Designing a minibinder for a Shuttleworthia cofactor biosynthesis domain

Target, a dinitrogenase iron-molybdenum cofactor biosynthesis domain-containing protein from Shuttleworthia: MPDRRIPMGLNYVAVTYDAGKPIPRFEKASYFNIYYVKAGKYSHGQMLSTLDIPADQLVDQLTAMRIKRVIARDFAPKSMALLRKAGIEFYGFSGGTDAAIAAYTRGELSPL

Starting binder, 72 residues: SSSEFERIKRKLRREYLETRRRQRREFRREYRAAPPGKKAEAREFYRELAEAAFELFEGEVRFYARLLRKNQ

Computed backbone of the complex, before any changes:
């Protein structure tokens, strides 16, 4: 219903990233690739470095960026608990970054 | 580690500006290719992207400020 406006910013979706490799586990990523997603359309935003960030601070990093969706190969149970508490939806995917965000944007992924 | 934080801020600002340059290139390409009925949608989407990019930059600066304080 486009005539009934509810303020909704772009959906920010983080995808784990290691250059030249399939998307890594949440806790083992070197970077998050941030995508902006709206209405079946996406654009790459920025990469966020995770290289110097302790694993138990990764969810705080996403929260500080107001990111509500993350895609990774998989997640450790502790990370899943933290993501749930933060209200961040999380998705598993096997493949490359472009394939992951394309599948997400097409509605092909279900949250874990 | 005030000097470390300043170095990080400069790096983040450079990355933000690179993101904005890429977004403007993508916008020009998409806008030129869009049919007349779709040009307003492209303009709105890329305006939202510009706002989001700045918001992420600010968020990352705030996150590192907190992170470096905790590690002092």
């Amino acid at each position: 219903m486009p005539d009934r406006r509810i303020p909704m910013g772009l959906n920010y979706v983080a995808v784990t990233y290691d250059a030249g490799k399939p998307i890594p586990r949440f806790e083992k990523a070197s970077y998050f690739n941030i995508y902006y997603v709206k209405a079946g359309k996406y654009s790459h935003g920025q990469m966020l470095s995770t290289l110097d960030i302790p694993a138990d601070q990764l969810v705080d990093q996403l929260t500080a960026m107001r990111i509500k969706r993350v895609i990774a190969r998989d997640f450790a149970p502790k990370s899943m608990a933290l993501l749930r508490k933060a209200g961040i939806e999380f998705y598993g995917f096997s493949g490359g970054t472009d394939a992951a965000i394309a599948a997400y944007t097409r509605g092909e992924l279900s949250p874990l | 580690s005030s000097s470390e934080f300043e170095r990080i801020k400069r790096k983040l600002r450079r990355e933000y500006l690179e993101t904005r340059r890429r977004q403007r290139r993508e916008f020009r390409r998409e806008y030129r290719a869009a049919p007349p009925g779709k040009k307003a949608e492209a303009r709105e989407f890329y305006r939202e992207l510009a706002e989001a990019a700045f918001e992420l930059f600010e968020g990352e600066v705030r996150f590192y400020a907190r992170l470096l304080r905790k590690n002092q």

The site spans target strands carrying Tyr12, Tyr36, Lys38 and Lys41 through Ser49, along with nearby loops and a helix bearing Gln61 and Met65. The binder's first helix lies along target Lys41 to Gln46, while its second crosses the strands toward Met65. All structures and effects here come from computer predictions, and none is measured. Each design adds mutations to the baseline, the best binder so far, and is compared with it.

What happens when binder glutamine 23 goes to histidine and glutamate 48 to alanine?

Prediction: Affinity is about the same, so the baseline stays. His23, in the first helix, gains a hydrogen bond to the target's His44 backbone. Ala48, in the second, gives up a salt bridge to target Lys38 and rests on Tyr36. Gain and loss may cancel.

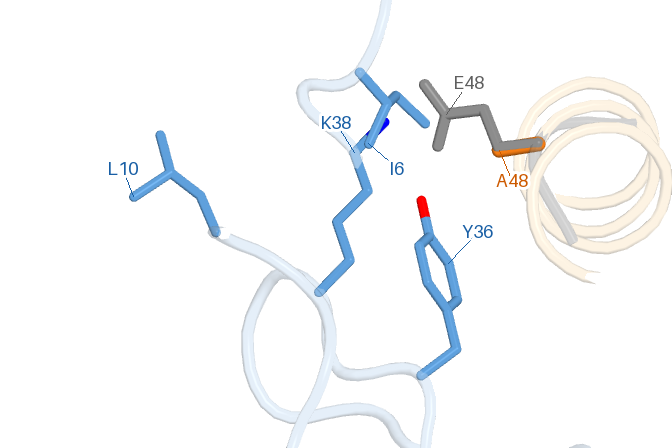
Glutamate 48 to alanine near target Tyr36 and Lys38, with the old side chain gray, the new one orange and target residues blue. Here and below, any dashes link polar atoms that lie close in one sampled model; a bond that most other predictions lack is treated as absent in the text.

How does the binder respond to glutamate 30 to alanine with leucine 49 to phenylalanine?

Prediction: Affinity is lower. Ala30 cannot keep the salt bridge to target Lys41. Phe49 meets the same target residues as leucine, Leu10, Tyr36 and Ser43, while binder Phe45 leaves Ser43. The missing charge pair or the bulkier ring could be responsible.

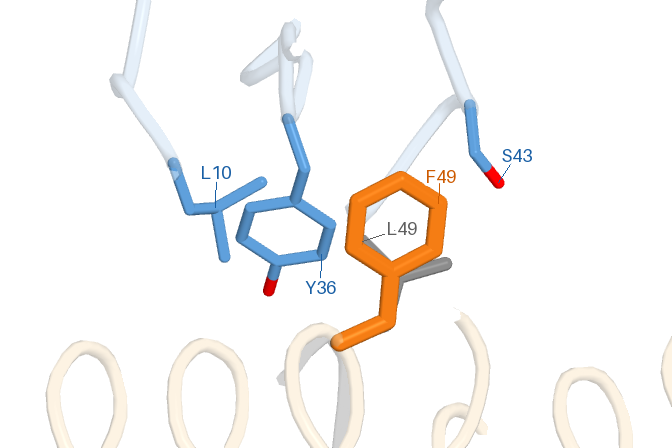
Leucine 49 to phenylalanine beside target Leu10, Tyr36 and Ser43.

What follows from leucine 56 to arginine and tyrosine 64 to phenylalanine?

Prediction: Affinity is far lower, and the binder cannot be placed reliably. Tyr64 only grazed the target, whereas Leu56 sat against its Tyr12, Ile34, Gln46 and Met65. A long, charged side chain probably suits that largely nonpolar patch poorly.

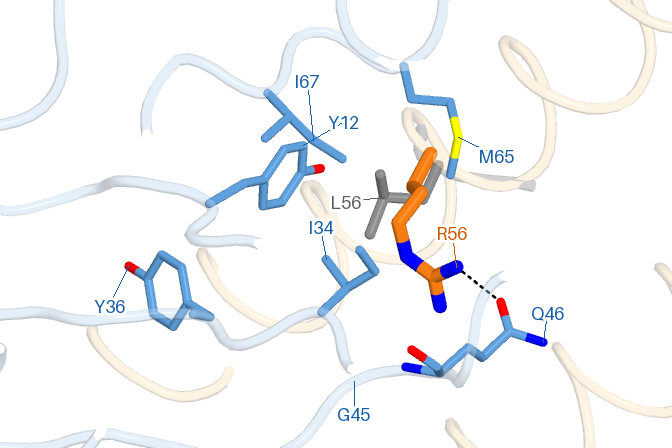
Leucine 56 to arginine among target Tyr12, Ile34, Gln46 and Met65.

Suppose glutamine 23 and phenylalanine 45 both go to valine. What results?

Prediction: The pair lowers affinity. Neither valine holds a target contact. Gln23 had little to lose, but Phe45 lay on target Lys41 and Ser43, which valine seems too short to reach. The first helix also loses hydrogen bonds to target Ser43 and His44.

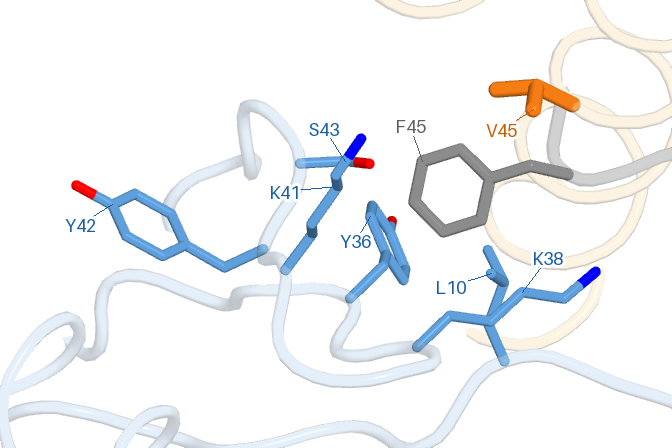
Phenylalanine 45 to valine near target Lys41 and Ser43.

What is the effect of threonine 19 to asparagine and glutamate 26 to tyrosine?

Prediction: Affinity comes out lower. Thr19 hydrogen-bonded to the target's Gly45 backbone and packed against Gly45 and Gln46, which Asn19 merely brushes. Tyr26 loses glutamate's bond to target Ser43, and binder Arg22 releases His44 and Gly45. New bonds from the second helix apparently cannot compensate.

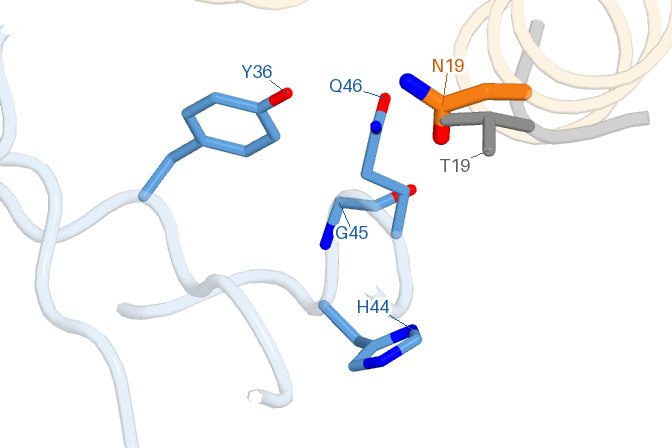
Threonine 19 to asparagine beside target Gly45 and Gln46.

How do phenylalanine 45 to aspartate and alanine 53 to tyrosine fare?

Prediction: Affinity is much lower, with no dependable binding arrangement. Aspartate removes the ring that covered target Lys41 and Ser43, while tyrosine adds bulk where alanine just reached target Tyr36 and Gln46. Lost packing, crowding or both could explain it.

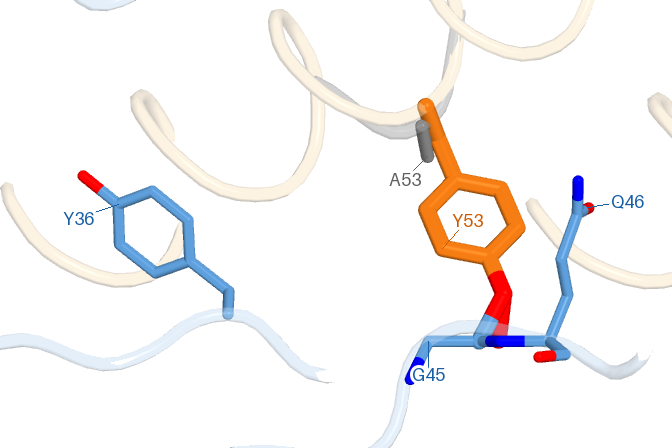
Alanine 53 to tyrosine near target Tyr36, Gly45 and Gln46.

What comes of leucine 49 to tyrosine with lysine 70 to serine?

Prediction: Affinity is essentially unchanged, and neither mutation is kept. Tyr49 leaves target Leu10, stays on Tyr36 and Ser43, and bonds to the His44 backbone. Ser70 drops only a faint contact with target Gln57. Position 49 can therefore accommodate a ring.

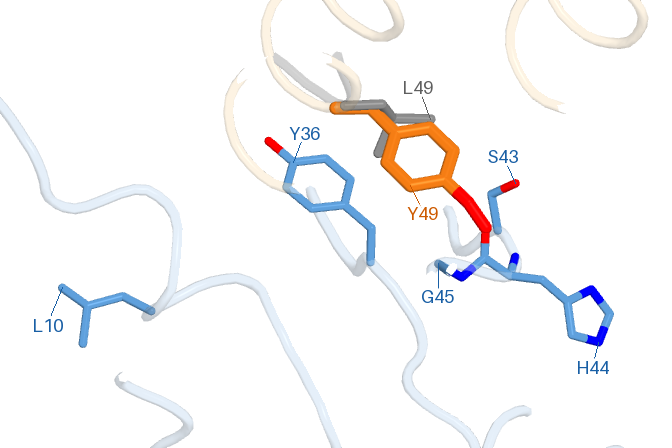
Leucine 49 to tyrosine beside target Tyr36, Ser43 and His44.

Where do alanine 53 to leucine and glutamate 60 to histidine leave the binder?

Prediction: Affinity stays level with the baseline. Leu53 reaches target Gly45. His60 retains glutamate's packing against target Leu48 and Met65 and adds a hydrogen bond to Gln46. These extra contacts bring no evident benefit.

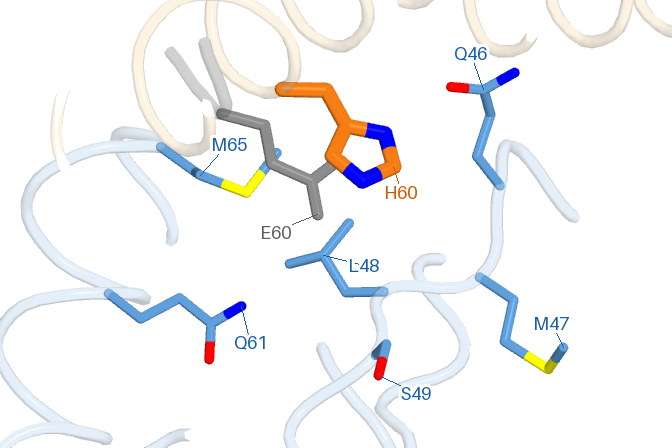
Glutamate 60 to histidine near target Gln46, Leu48 and Met65.

What about alanine 42 to glutamate and glutamate 48 to aspartate?

Prediction: There is no clear change in affinity. Glu42 forms a salt bridge with target Lys41 where alanine made no lasting contact, and the shorter Asp48 keeps the bridge to target Lys38. Exposed charge pairs often add little, since water competes for both partners.

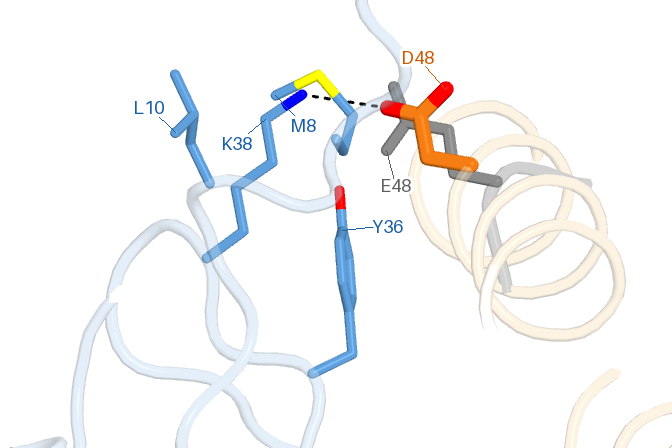
Glutamate 48 to aspartate beside target Tyr36 and Lys38.

What if glutamate 30 goes to glutamine and leucine 49 to phenylalanine?

Prediction: Lower affinity results. Neutral Gln30 loses target Lys41, Phe49 keeps leucine's partners, and binder Glu26 and Phe45 both let go of target Ser43. Since tyrosine is tolerated at 49, suspicion leans toward the lost charge, though these mutations are never separated.

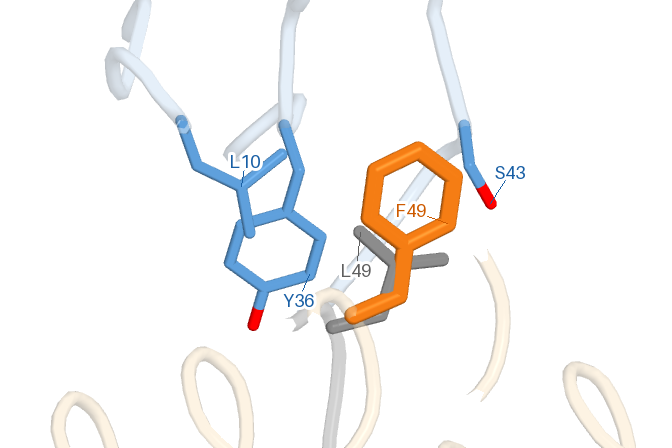
Leucine 49 to phenylalanine against target Leu10, Tyr36 and Ser43.

How does a design with glutamate 26 to asparagine and glutamate 60 to lysine compare?

Prediction: Its affinity is far lower. Asn26 misses target Ser43, and binder Thr19 and Arg22 lose packing on the same strand. Lys60 still lies against target Leu48 and Met65 and bonds to the Met47 backbone. A loosened first helix or the more positive charge may be to blame.

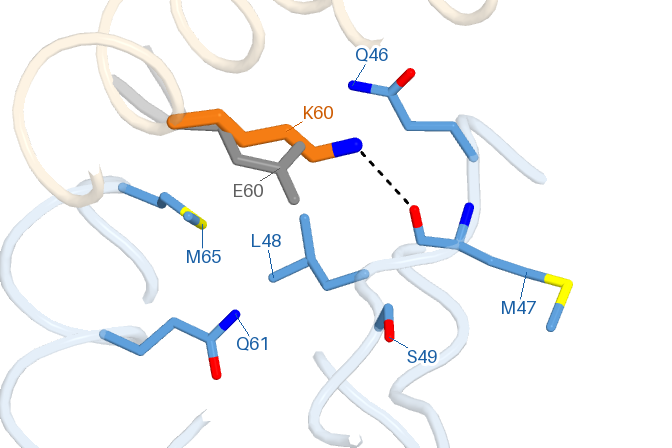
Glutamate 60 to lysine near target Met47, Leu48 and Met65.

What do threonine 19 to leucine and phenylalanine 63 to methionine do?

Prediction: Affinity is higher, and this design becomes the baseline. Leu19 gives up threonine's hydrogen bond but still packs against target Gly45 and Gln46. Flexible Met63 keeps target Ile53 and Gln61 while leaving Asp60 and Ala64. Nearby, binder Tyr64 bonds to target Asp52 and binder Leu67 meets target Ile53. A better fit at either end could account for the gain.

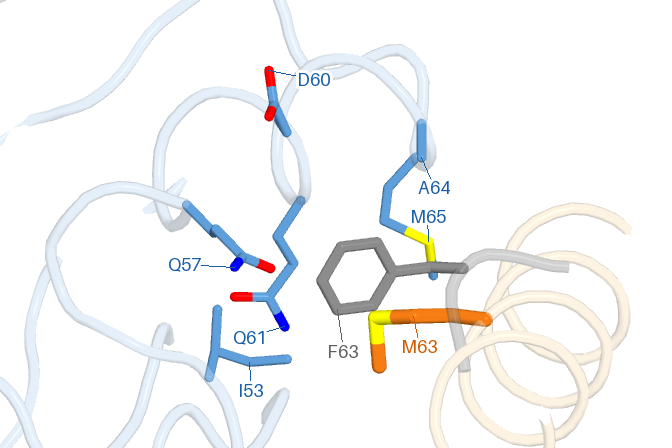
Phenylalanine 63 to methionine beside target Ile53 and Gln61.

What happens with leucine 19 to aspartate and arginine 22 to lysine?

Prediction: Affinity falls far lower. Asp19 touches target Gln46 but loses Gly45. Lys22 preserves arginine's charge yet loses its hydrogen bonds to the side chain and backbone of target His44. This suggests that charge alone cannot replace arginine's branched hydrogen-bonding tip, although Asp19 may also be costly.

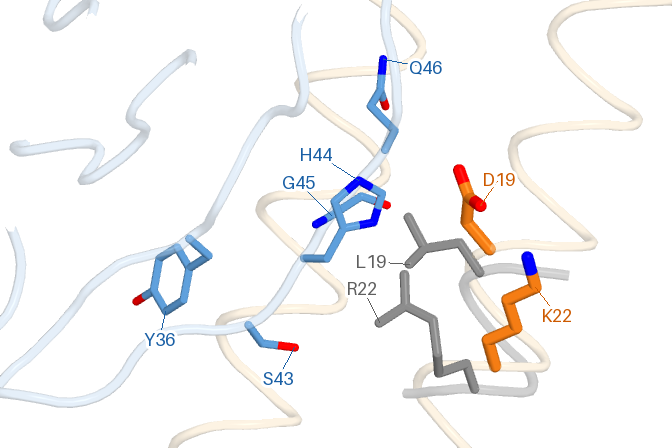
Leucine 19 to aspartate and arginine 22 to lysine along target His44, Gly45 and Gln46.

How does the binder take glutamate 48 to tyrosine and leucine 56 to asparagine?

Prediction: Affinity is much lower, and the binder shifts on the target. Tyr48 loses target Leu10 and Lys38. Asn56 trades packing against target Ile34, Gln46 and Met65 for a bond to the Met47 backbone. Losing nonpolar surface at 56 may help unseat the second helix.

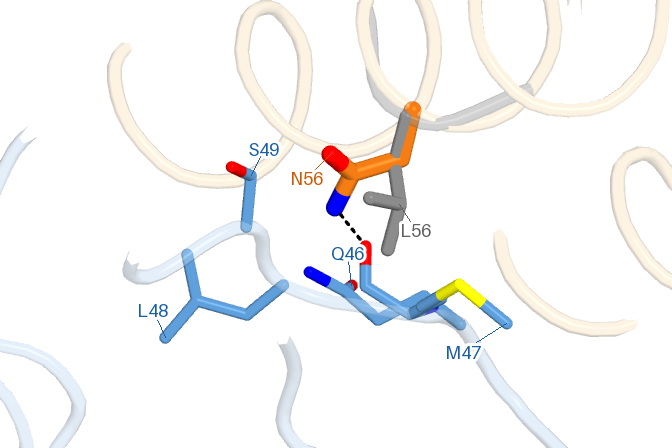
Leucine 56 to asparagine near target Gln46 and Met47, with the old binder laid onto the new pose.

What is the result of alanine 53 to valine and lysine 70 to arginine?

Prediction: Higher affinity makes this the new baseline, with both mutations joining Leu19 and Met63. Val53 keeps a backbone hydrogen bond to target Gln46 and adds packing against Tyr36, plausibly filling a small gap. Arg70 only skims target Gln57, so valine looks the likelier contributor.

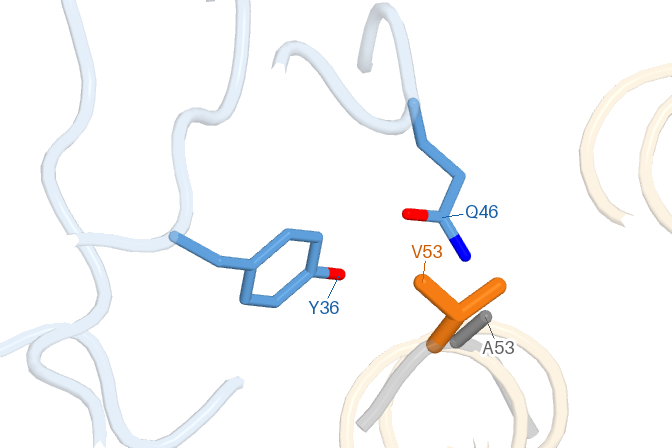
Alanine 53 to valine beside target Tyr36 and Gln46.

What follows when glutamate 48 goes to glutamine and glutamate 55 to glycine?

Prediction: This design has lower affinity. Gln48 stays on target Leu10 and exchanges the Lys38 salt bridge for a hydrogen bond. Gly55 loses a hydrogen bond to target Tyr12 and a salt bridge to Arg66, and glycine tends to destabilize helices. Given the earlier tolerance of alanine at 48, position 55 is the stronger suspect.

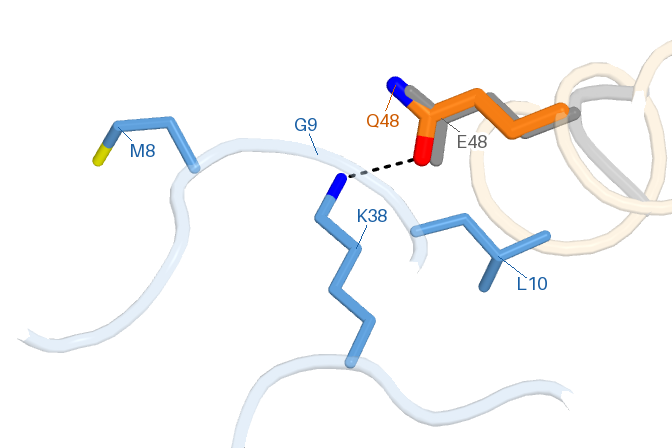
Glutamate 48 to glutamine near target Leu10 and Lys38.

How do phenylalanine 45 to tyrosine and leucine 56 to threonine affect the binder?

Prediction: Affinity is higher, and both mutations enter the baseline. Tyr45 remains against target Leu10 and Lys41, leaves Lys38 and Tyr42, and hydrogen-bonds to Ser43. Thr56 gives up target Ile34 and Leu48 but keeps Gln46 and bonds to Tyr36. Each offers a hydroxyl while retaining some packing, which may explain why threonine fares differently from arginine or asparagine at 56.

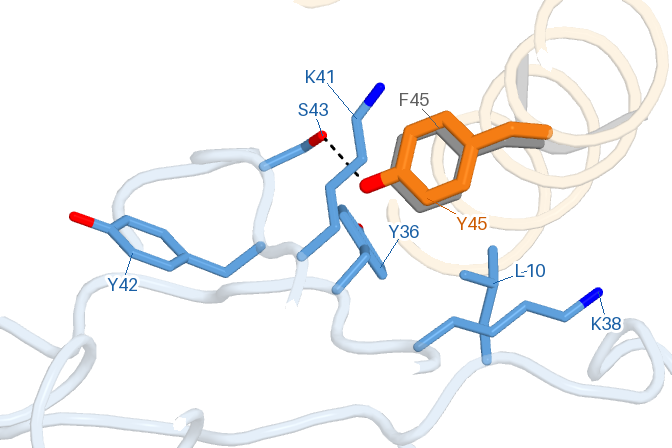
Phenylalanine 45 to tyrosine beside target Leu10, Lys41 and Ser43.

What do leucine 49 to isoleucine and tyrosine 64 to glutamate bring?

Prediction: They leave affinity lower. Ile49 keeps target Tyr36 and Ser43 and picks up Leu10, which binder Tyr45 loses. Glu64 drops tyrosine's light contact with target Ser49 and Asp52. The contacts do not clearly explain the decline, though an acid near target Asp52 could be repelled.

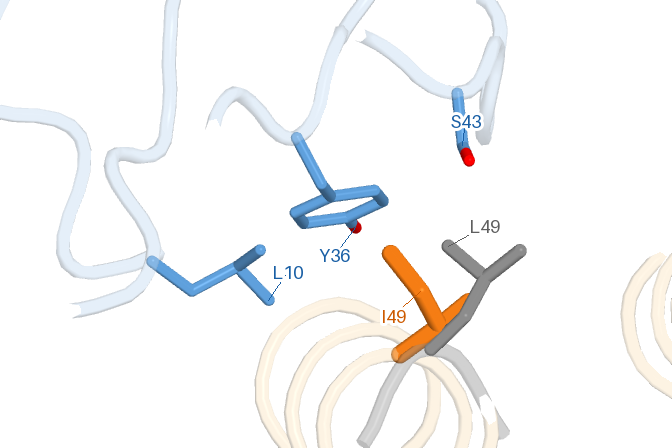
Leucine 49 to isoleucine near target Leu10, Tyr36 and Ser43.

What happens when tyrosine 45 goes to phenylalanine and valine 53 to proline?

Prediction: Affinity is far lower, and the binder moves. Phe45 packs against target Lys41, Tyr42 and Ser43 but cannot make tyrosine's hydrogen bond. Pro53 loses the backbone bond to target Gln46 and scarcely reaches Tyr36. Earlier baselines carried Phe45, so helix-breaking proline is probably the main cause.

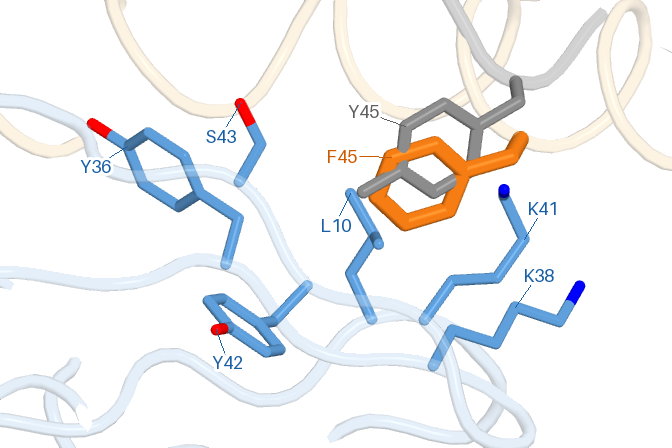
Tyrosine 45 to phenylalanine beside target Lys41, Tyr42 and Ser43.

The best design carries Leu19, Tyr45, Val53, Thr56, Met63 and Arg70. Its modelled interface is confident, and its predicted affinity is far higher than that of the starting binder.

Final binder: SSSEFERIKRKLRREYLELRRRQRREFRREYRAAPPGKKAEAREYYRELAEAVFETFEGEVRMYARLLRRNQ

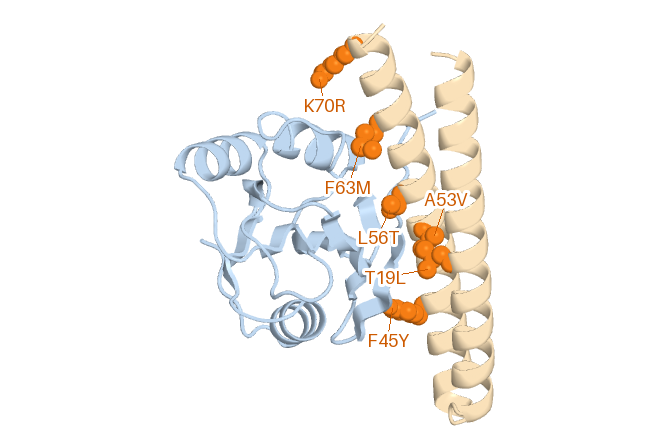
The final complex, with the target pale blue, the binder pale orange and side chains that differ from the start as orange spheres.

The predictions favor a binder that holds the target's Lys41 to Gln46 strand and covers its Tyr36, though paired mutations leave individual credit uncertain. On the first helix, they favor nonpolar leucine at 19 against target Gly45 and Gln46, arginine at 22 bonding to His44, and glutamate at 30 facing Lys41. On the second, they favor tyrosine at 45 for target Ser43, leucine or tyrosine at 49 and compact valine at 53 over Tyr36, threonine at 56 bonding to Tyr36, and methionine at 63 against target Ile53 and Gln61.

The predictions argue against designs with short side chains at binder position 45, asparagine or aspartate at 19, tyrosine or proline at 53, glycine at 55, arginine or asparagine at 56, or lysine at 60. Replacing Arg22, Glu26 or Glu30 also accompanies lower predicted affinity, while simply adding a salt bridge or hydrogen bond often brings no computed gain.